# A nanobody against a SnoaL-like protein from Actinomycetota

The surface covered by the binder is made of several β-strands, their neighboring loops and a helical stretch near the target's C-terminus. It mixes acidic side chains with small nonpolar and aromatic ones. The target is a SnoaL-like domain-containing protein from Actinomycetota, and the sequence shown may be one domain of it.

Target: MTTSEMATVLAWHDALNAGDIDTLLRLSSDDIEIGDAHGAGQGHVALRDWAQSLGATVEAGRIYVNDGVVVVEERITSPAGESRSAASAFRVVHDHVTSVFRHDDLAAALAATELTEADLTG

Starting nanobody (VHH): QVQLVESGGGVVQTGDSLMLSCTVSGHISRNSLLGWFRQTPRKQREFVAAIFNVGDSKIYGNSVKGRFTVSRDNAKNMVYLRMNSLKPEDTAVYFCAVARTAFARFLSPEGYPYWGQGTQVTVSS

In silico complex, binder last:
């Protein structure tokens, strides 16, 4: 079990959902790369802007971990209560997130990272 | 072991469209990320767009979002960049690049170990 990577990503999600930007930045490398269907950015300024504009709650589902790569199945709920599924792929180095990309679904995220059901935690 | 050859560059006018192609030969993994960068003489390479080798996830740089489209044809081992509404600021050498893992750094040139030789795009006023 690679609890360090998993713990980092879970704390990152908790900080995001709580609007705790200071903690989110501390858990992220200075040159973190963030991407999704709407755009991409690099660094703490980009991460802060992305987090502050999100407006949604991101609940973690299944989590896959291998060698510094974490895939998290996500349920994204808008303030209006509408939900959608997605999955994010994280790279974690020394307890800091160095990249995150939100894929359209779990299958896309697993294919992009070559993680499999053998990598499922919990 | 991976070779990349860009084509389709040229001289066009402001407002024109142009499509660049990149032929990818050699073995690439299913989790590769296929990207486009551009460079002017005194600047570092700027990220333009990328597409995952499996699935349809795409990434666009802010300066080209809404104007450029990246696509791929895996049966032909081709990656494309459709450039619409071209501006003089789009003038650059355009490079195709491949990262061995889609999880590598996707906005930075350092994440891409394989590069083509580049194709010049010049947009006249």
């Amino acid at each position: 079990m690679t609890t360090s990577e998993m713990a980092t990503v879970l704390a990152w999600h908790d900080a995001l959902n709580a609007g705790d930007i200071d903690t989110l930045l501390r858990l992220s490398s200075d040159d973190i790369e963030i991407g999704d269907a709407h755009g991409a950015g690099q660094g703490h300024v980009a991460l802060r802007d992305w987090a502050q504009s999100l407006g949604a709650t991101v609940e973690a589902g299944r989590i896959y971990v291998n060698d510094g790569v974490v895939v998290v199945e996500e349920r994204i709920t808008s303030p209006a209560g509408e939900s959608r599924s997605a999955a994010s792929a994280f790279r974690v180095v020394h307890d800091h997130v160095t990249s995150v990309f939100r894929h359209d679904d779990l299958a896309a995220a697993l294919a992009a990272t070559e993680l499999t059901e053998a990598d499922l935690t919990g | 072991q991976v070779q990349l050859v860009e084509s389709g560059g040229g001289v066009v006018q402001t407002g024109d469209s142009l499509m660049l192609s990149c032929t990818v030969s050699g073995h690439i993994s299913r989790n590769s990320l296929l990207g486009w960068f551009r460079q002017t003489p005194r600047k570092q390479r700027e990220f333009v767009a990328a597409i995952f080798n499996v699935g349809d996830s795409k990434i666009y740089g802010n300066s080209v979002k809404g104007r450029f489209t990246v696509s791929r044809d895996n049966a032909k081992n081709m990656v494309y960049l459709r450039m619409n509404s071209l501006k003089p600021e789009d003038t650059a050498v355009y490079f195709c690049a491949v990262a061995r893992t889609a999880f590598a750094r996707f906005l930075s040139p350092e994440g891409y170990p394989y590069w083509g030789q580049g194709t010049q795009v010049t947009v006249s006023s």

All structures and outcomes here are computational, so each change in binding is predicted, not measured. Residues are numbered sequentially along each chain, not by an antibody scheme. Each trial applies one or more swaps to the baseline, the best design up to that point.

## Trial 1: positions 105 and 107

Two swaps are made in CDR3, R to A at position 105 and L to V at position 107, and the design scores below the baseline. In the starting complex, binder R105 forms salt bridges with target D31 and E33 and a hydrogen bond to the D31 backbone. Binder L107 rests against target E33, A40 and G41, with its backbone hydrogen-bonded to E33.

The variant cannot be placed reliably on the target. Alanine cannot pair with acidic residues and valine has less reach than leucine, so either swap could be responsible.

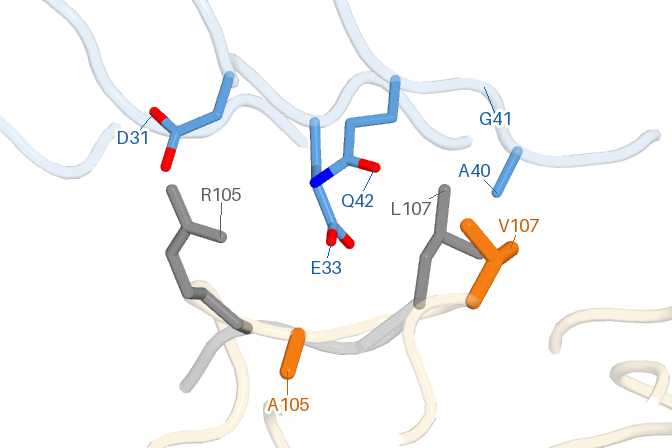
R to A at position 105 and L to V at position 107 near target D31, E33, A40 and G41, with old side chains gray, new ones orange and target residues blue. Each close-up shows one of several predicted models, with close polar atoms joined by dashes; the description keeps to bonds found in a majority of the models.

## Trial 2: positions 31 and 57

Swapping N to T at position 31 in CDR1 and S to R at position 57 in CDR2 is predicted to impair binding. Binder T31 keeps the asparagine's contacts with target A112 and E114 and adds A111. Binder R57 still lies against target F101 and reaches A37, but the serine's hydrogen bond to target H103 is gone. Arginine may be too long for this spot, although the two swaps cannot be judged separately.

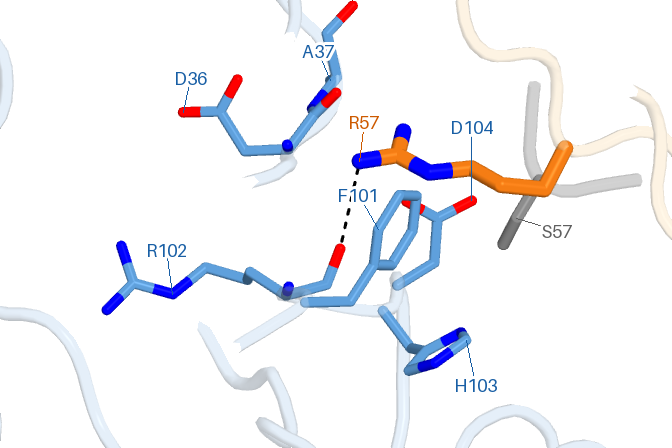
S to R at position 57, near target A37, F101 and H103.

## Trial 3: positions 55, 57, 58 and 100

CDR2 receives G to D at position 55, S to T at position 57 and K to T at position 58, while CDR3 receives R to K at position 100. The modelled interface improves, and all four swaps enter the baseline.

The contacts do little to explain the gain. Binder D55 grazes target A108, position 58 stays at the fringe of target D36 and F101, and position 100 has no stable partner before or after. Binder T57 packs against target F101 without the hydrogen bond to H103, so that bond appears dispensable.

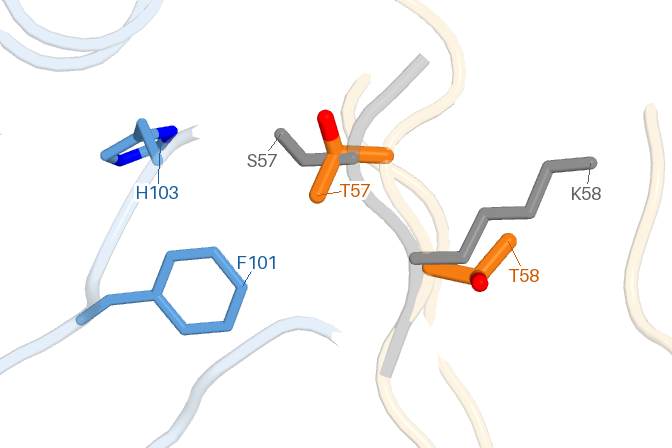
S to T at position 57 and K to T at position 58, with target F101 and H103.

## Trial 4: positions 58, 103, 106 and 108

The swaps are T to I at position 58 in CDR2 and, in CDR3, F to W at position 103, F to I at position 106 and S to I at position 108. The calculation strongly disfavors the combination and finds no dependable binding geometry.

In the baseline, binder T58 is peripheral and binder F103 touches target A89. Binder F106 spreads across target E33, I34, G35 and F101, while binder S108 hydrogen-bonds to E33. Isoleucine offers neither a flat ring nor a hydroxyl, which plausibly matters at 106 and 108, but no single swap can be blamed.

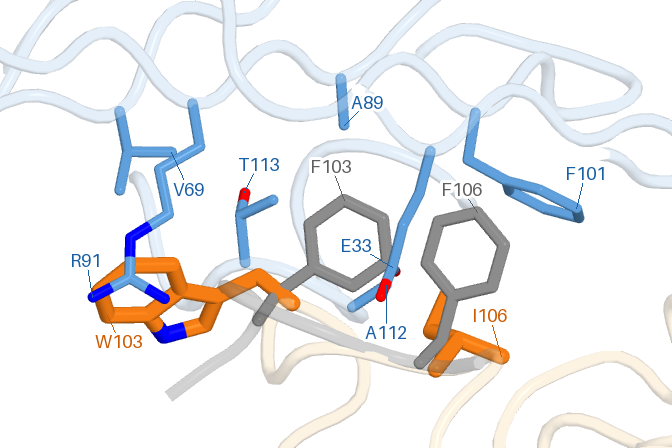
F to W at position 103 and F to I at position 106, near target E33, V69, A89 and F101.

## Trial 5: position 113

With P to D at position 113, late in CDR3, the nanobody is predicted to bind more tightly and becomes the baseline. Neither residue makes lasting contact with the target. The effect is presumably indirect, perhaps because removing proline's backbone constraint lets the loop settle differently.

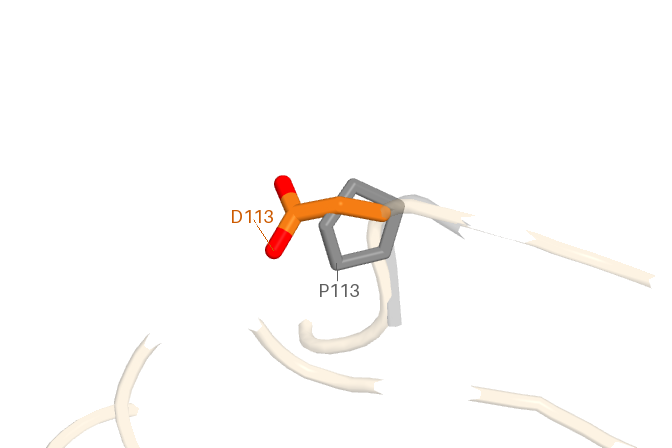
P to D at position 113, with no target residue close enough to be drawn.

## Trial 6: position 52

A single CDR2 swap, F to Y at position 52, makes the modelled interface deteriorate sharply. Tyrosine meets the same target residues as phenylalanine, namely F101, H103 and A112, and binder L107 even gains contact with target Q42. The contacts alone therefore do not explain the drop. One possibility is that this largely nonpolar patch has no room or hydrogen-bonding partner for the added hydroxyl.

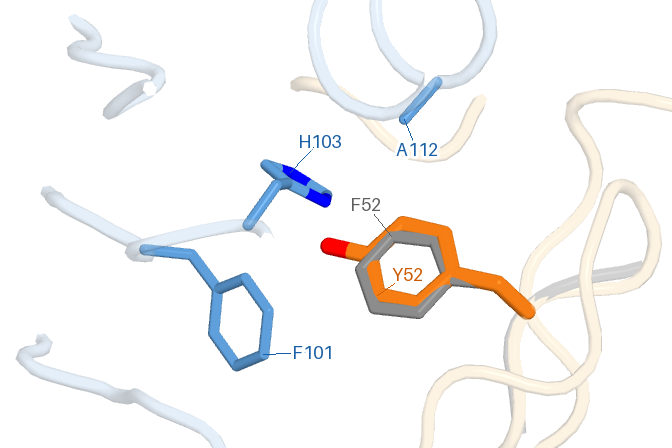
F to Y at position 52, beside target F101, H103 and A112.

## Trial 7: position 103

Swapping F to A at position 103 in CDR3 leaves predicted binding essentially unchanged, and the baseline is retained. In this model phenylalanine lies against target V69 and T113, and alanine reaches both as well. The ring seems to add little beyond what a methyl group supplies.

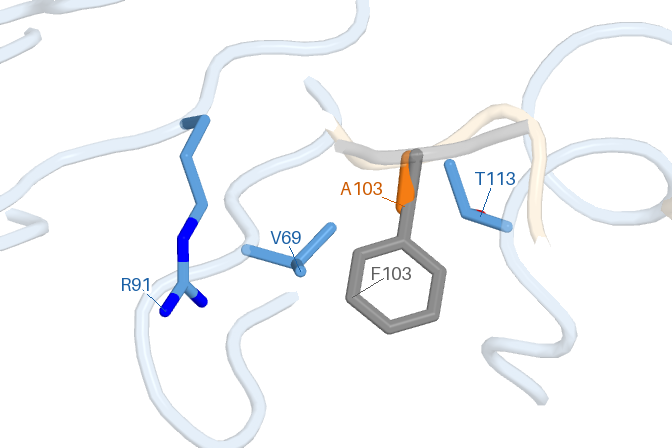
F to A at position 103, near target V69, R91 and T113.

## Trial 8: position 52

The design with F to E at position 52 in CDR2 scores far below the baseline. Where phenylalanine sits firmly against target F101, H103 and A112, glutamate only brushes them. Together with the tyrosine result, this suggests that the site prefers a nonpolar side chain and tolerates added polarity poorly.

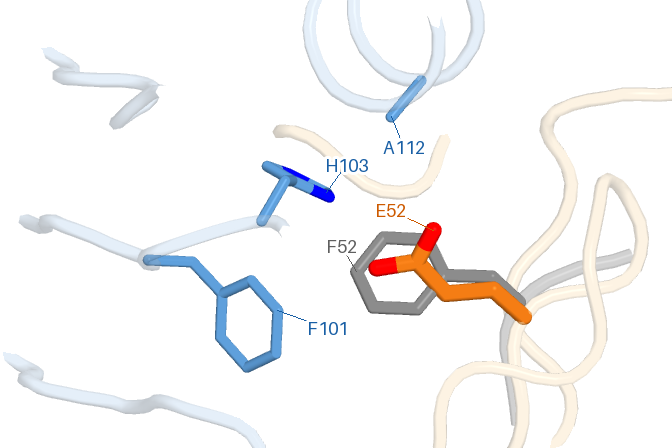
F to E at position 52, beside target F101, H103 and A112.

## Trial 9: positions 58 and 107

Combining T to R at position 58 in CDR2 with L to F at position 107 in CDR3 is predicted to impair binding severely. No trustworthy complex emerges. Binder T58 only skims target F101, whereas binder L107 lies closely against target E33, A40 and G41. That makes the bulkier ring the likelier cause, though the arginine may contribute.

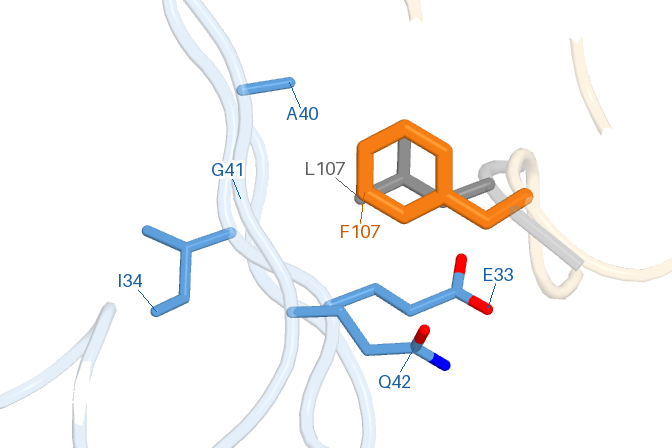
L to F at position 107, near target E33, A40 and G41.

## Trial 10: positions 31 and 103

N to L at position 31 in CDR1 is paired with F to A at position 103 in CDR3. The calculation favors the pair, and both swaps are carried forward. Since the alanine alone is neutral in trial 7, the gain probably depends on the leucine.

Binder N31 contacts target A112 and hydrogen-bonds to E114, yet L31 has no stable target contact. Instead, the neighboring binder S32 now packs against target A112 and hydrogen-bonds to its backbone, and binder V54 meets target A108. Binder A103 remains on target V69 and T113. Leucine thus seems to act by letting nearby residues reseat on the helix.

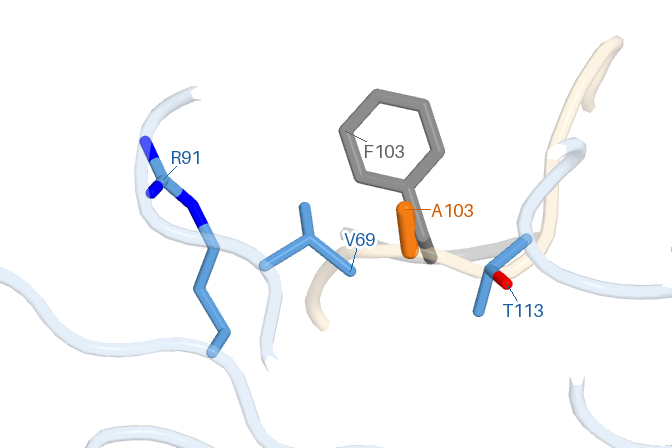
F to A at position 103, with target V69, R91 and T113.

## Trial 11: positions 52, 57, 102 and 103

With F to R at position 52 and T to S at position 57 in CDR2, plus A to L at position 102 and A to F at position 103 in CDR3, the nanobody is predicted to bind much more weakly. Its placement is too uncertain to give new contacts.

In the baseline, binder F52 and T57 both lean on target F101, and binder A103 touches target V69 and T113. Binder A102 sits against target A112, joined by a hydrogen bond between their backbones. A charge at 52 is suspect given trial 8, and leucine could crowd the close approach at 102, but neither effect is isolated.

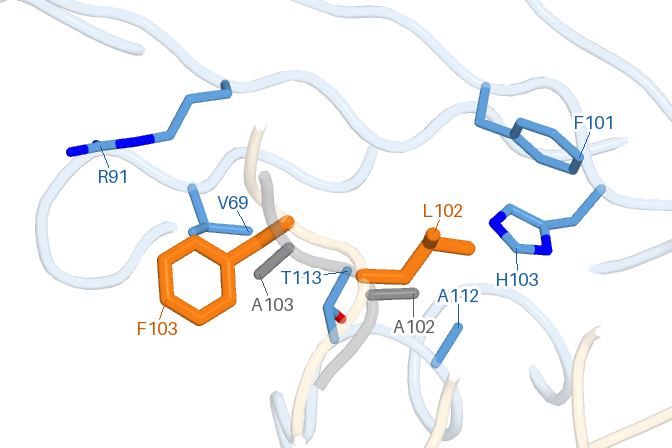
A to L at position 102 and A to F at position 103, near target V69, A112 and T113.

## Trial 12: positions 101, 102, 103 and 107

CDR3 takes T to S at position 101, A to L at position 102, A to F at position 103 and L to M at position 107. The result scores far below the baseline, with no reliable model of the complex.

Serine lacks the methyl group of binder T101, which lies against target T113 and E114, and methionine changes the shape presented to target A40 and G41. The swaps at 102 and 103 are shared with trial 11, which hints at crowding beside the helix without proving it.

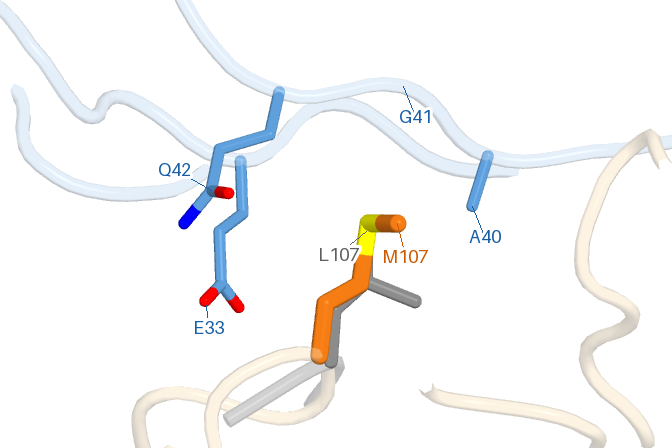
L to M at position 107, near target E33, A40 and G41.

## Trial 13: position 32

On swapping S to F at position 32 in CDR1, the modelled interface deteriorates markedly. The ring touches target A112 and E114 but cannot replace the serine's hydrogen bond to the A112 backbone.

The losses extend to other loops. Binder V54 leaves target A108, binder T101 leaves target E114, and binder A102 loses its backbone hydrogen bond with target A112. The large side chain appears to wedge the nanobody away from the helix.

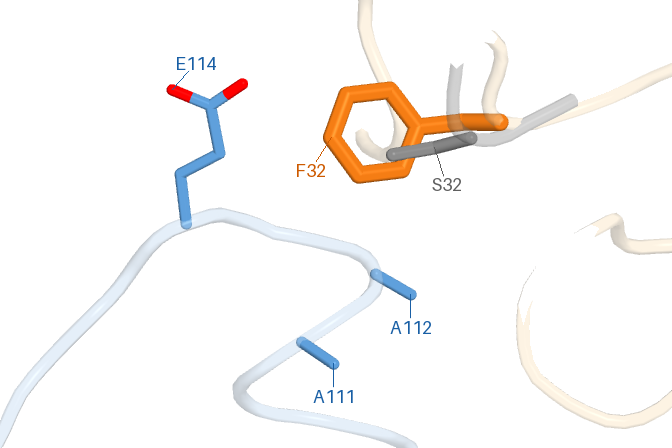
S to F at position 32, beside target A111, A112 and E114.

## Trial 14: positions 52 and 107

F to L at position 52 in CDR2, together with L to H at position 107 in CDR3, is heavily disfavored by the calculation. The variant has no convincing position on the target. Leucine is nonpolar but lacks the ring that binder F52 lays against target F101 and H103. Histidine brings a polar ring to the small target residues A40 and G41. Either mismatch could account for the result.

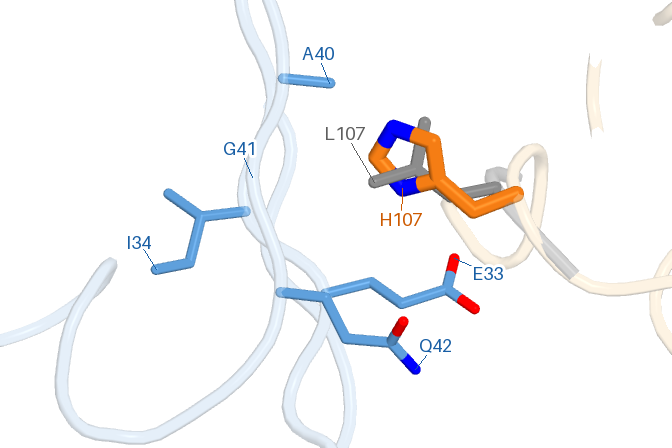
L to H at position 107, near target E33, A40 and G41.

## Trial 15: positions 55 and 107

The swaps D to S at position 55 in CDR2 and L to F at position 107 in CDR3 give much weaker predicted binding. Binder S55 just grazes target A108 and removes the aspartate's negative charge from near target D104, which would ordinarily be expected to help.

Binder F107 keeps the backbone hydrogen bond to target E33 and touches E33 and A40, but no longer G41. Binder I59 also loses target A40, binder R105 stops packing against target D31, and binder V54 loses target A108. Together with trial 9, this suggests that the ring fits poorly and displaces its neighbors, although it is never tested alone.

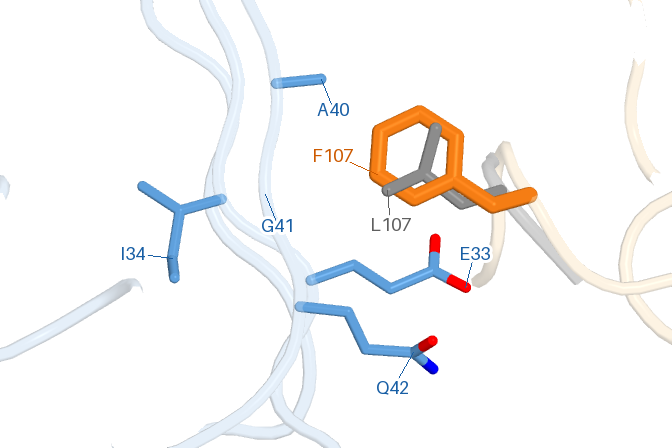
L to F at position 107, with target E33, I34, A40, G41 and Q42.

## The resulting design

The best design is the one from trial 10, which also carries the swaps of trials 3 and 5. It scores far above the starting nanobody, and its interface is modelled with confidence.

Final nanobody: QVQLVESGGGVVQTGDSLMLSCTVSGHISRLSLLGWFRQTPRKQREFVAAIFNVDDTTIYGNSVKGRFTVSRDNAKNMVYLRMNSLKPEDTAVYFCAVAKTAAARFLSPEGYDYWGQGTQVTVSS

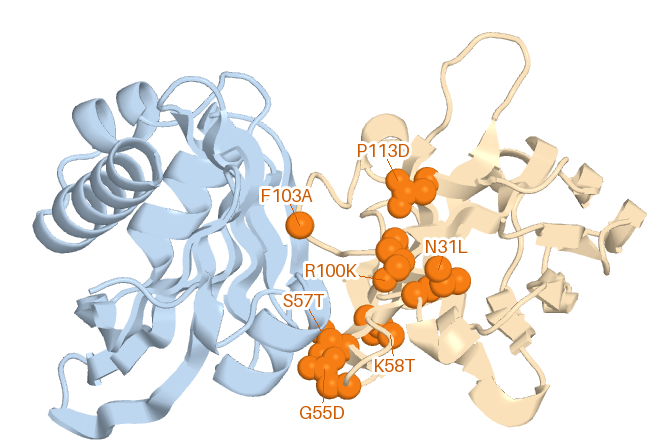
The whole final complex, with the target pale blue, the binder pale orange and the side chains that differ from the start shown as orange spheres.

## What the predictions favor

Along the target's strands, the predictions favor keeping binder positions 105 to 108 intact. R105 supplies a positive charge for target D31 and E33, F106 lays a ring over target I34, G35 and F101, and L107 fits against target A40 and G41. S108 hydrogen-bonds to target E33 and Q42, and the backbone from 106 to 108 also bonds to E33. Every variant altering this segment scores lower, though each carries more than one swap.

At target F101 and H103, the calculation prefers phenylalanine at binder position 52, with T57 and I59 also packing on F101. Tyrosine and glutamate at 52 are each strongly disfavored.

Against the helix, small binder residues appear to suit best: serine at 32 and alanine at 102, both hydrogen-bonded to the backbone of target A112. Alanine suffices at 103, and binder K100 forms a salt bridge with target E114 in the final model. Binder L31 and D113 are favored despite making no steady contact. The main things to avoid are bulk at 32, polarity at 52 and, less certainly, larger residues at 102 or any replacement of leucine at 107.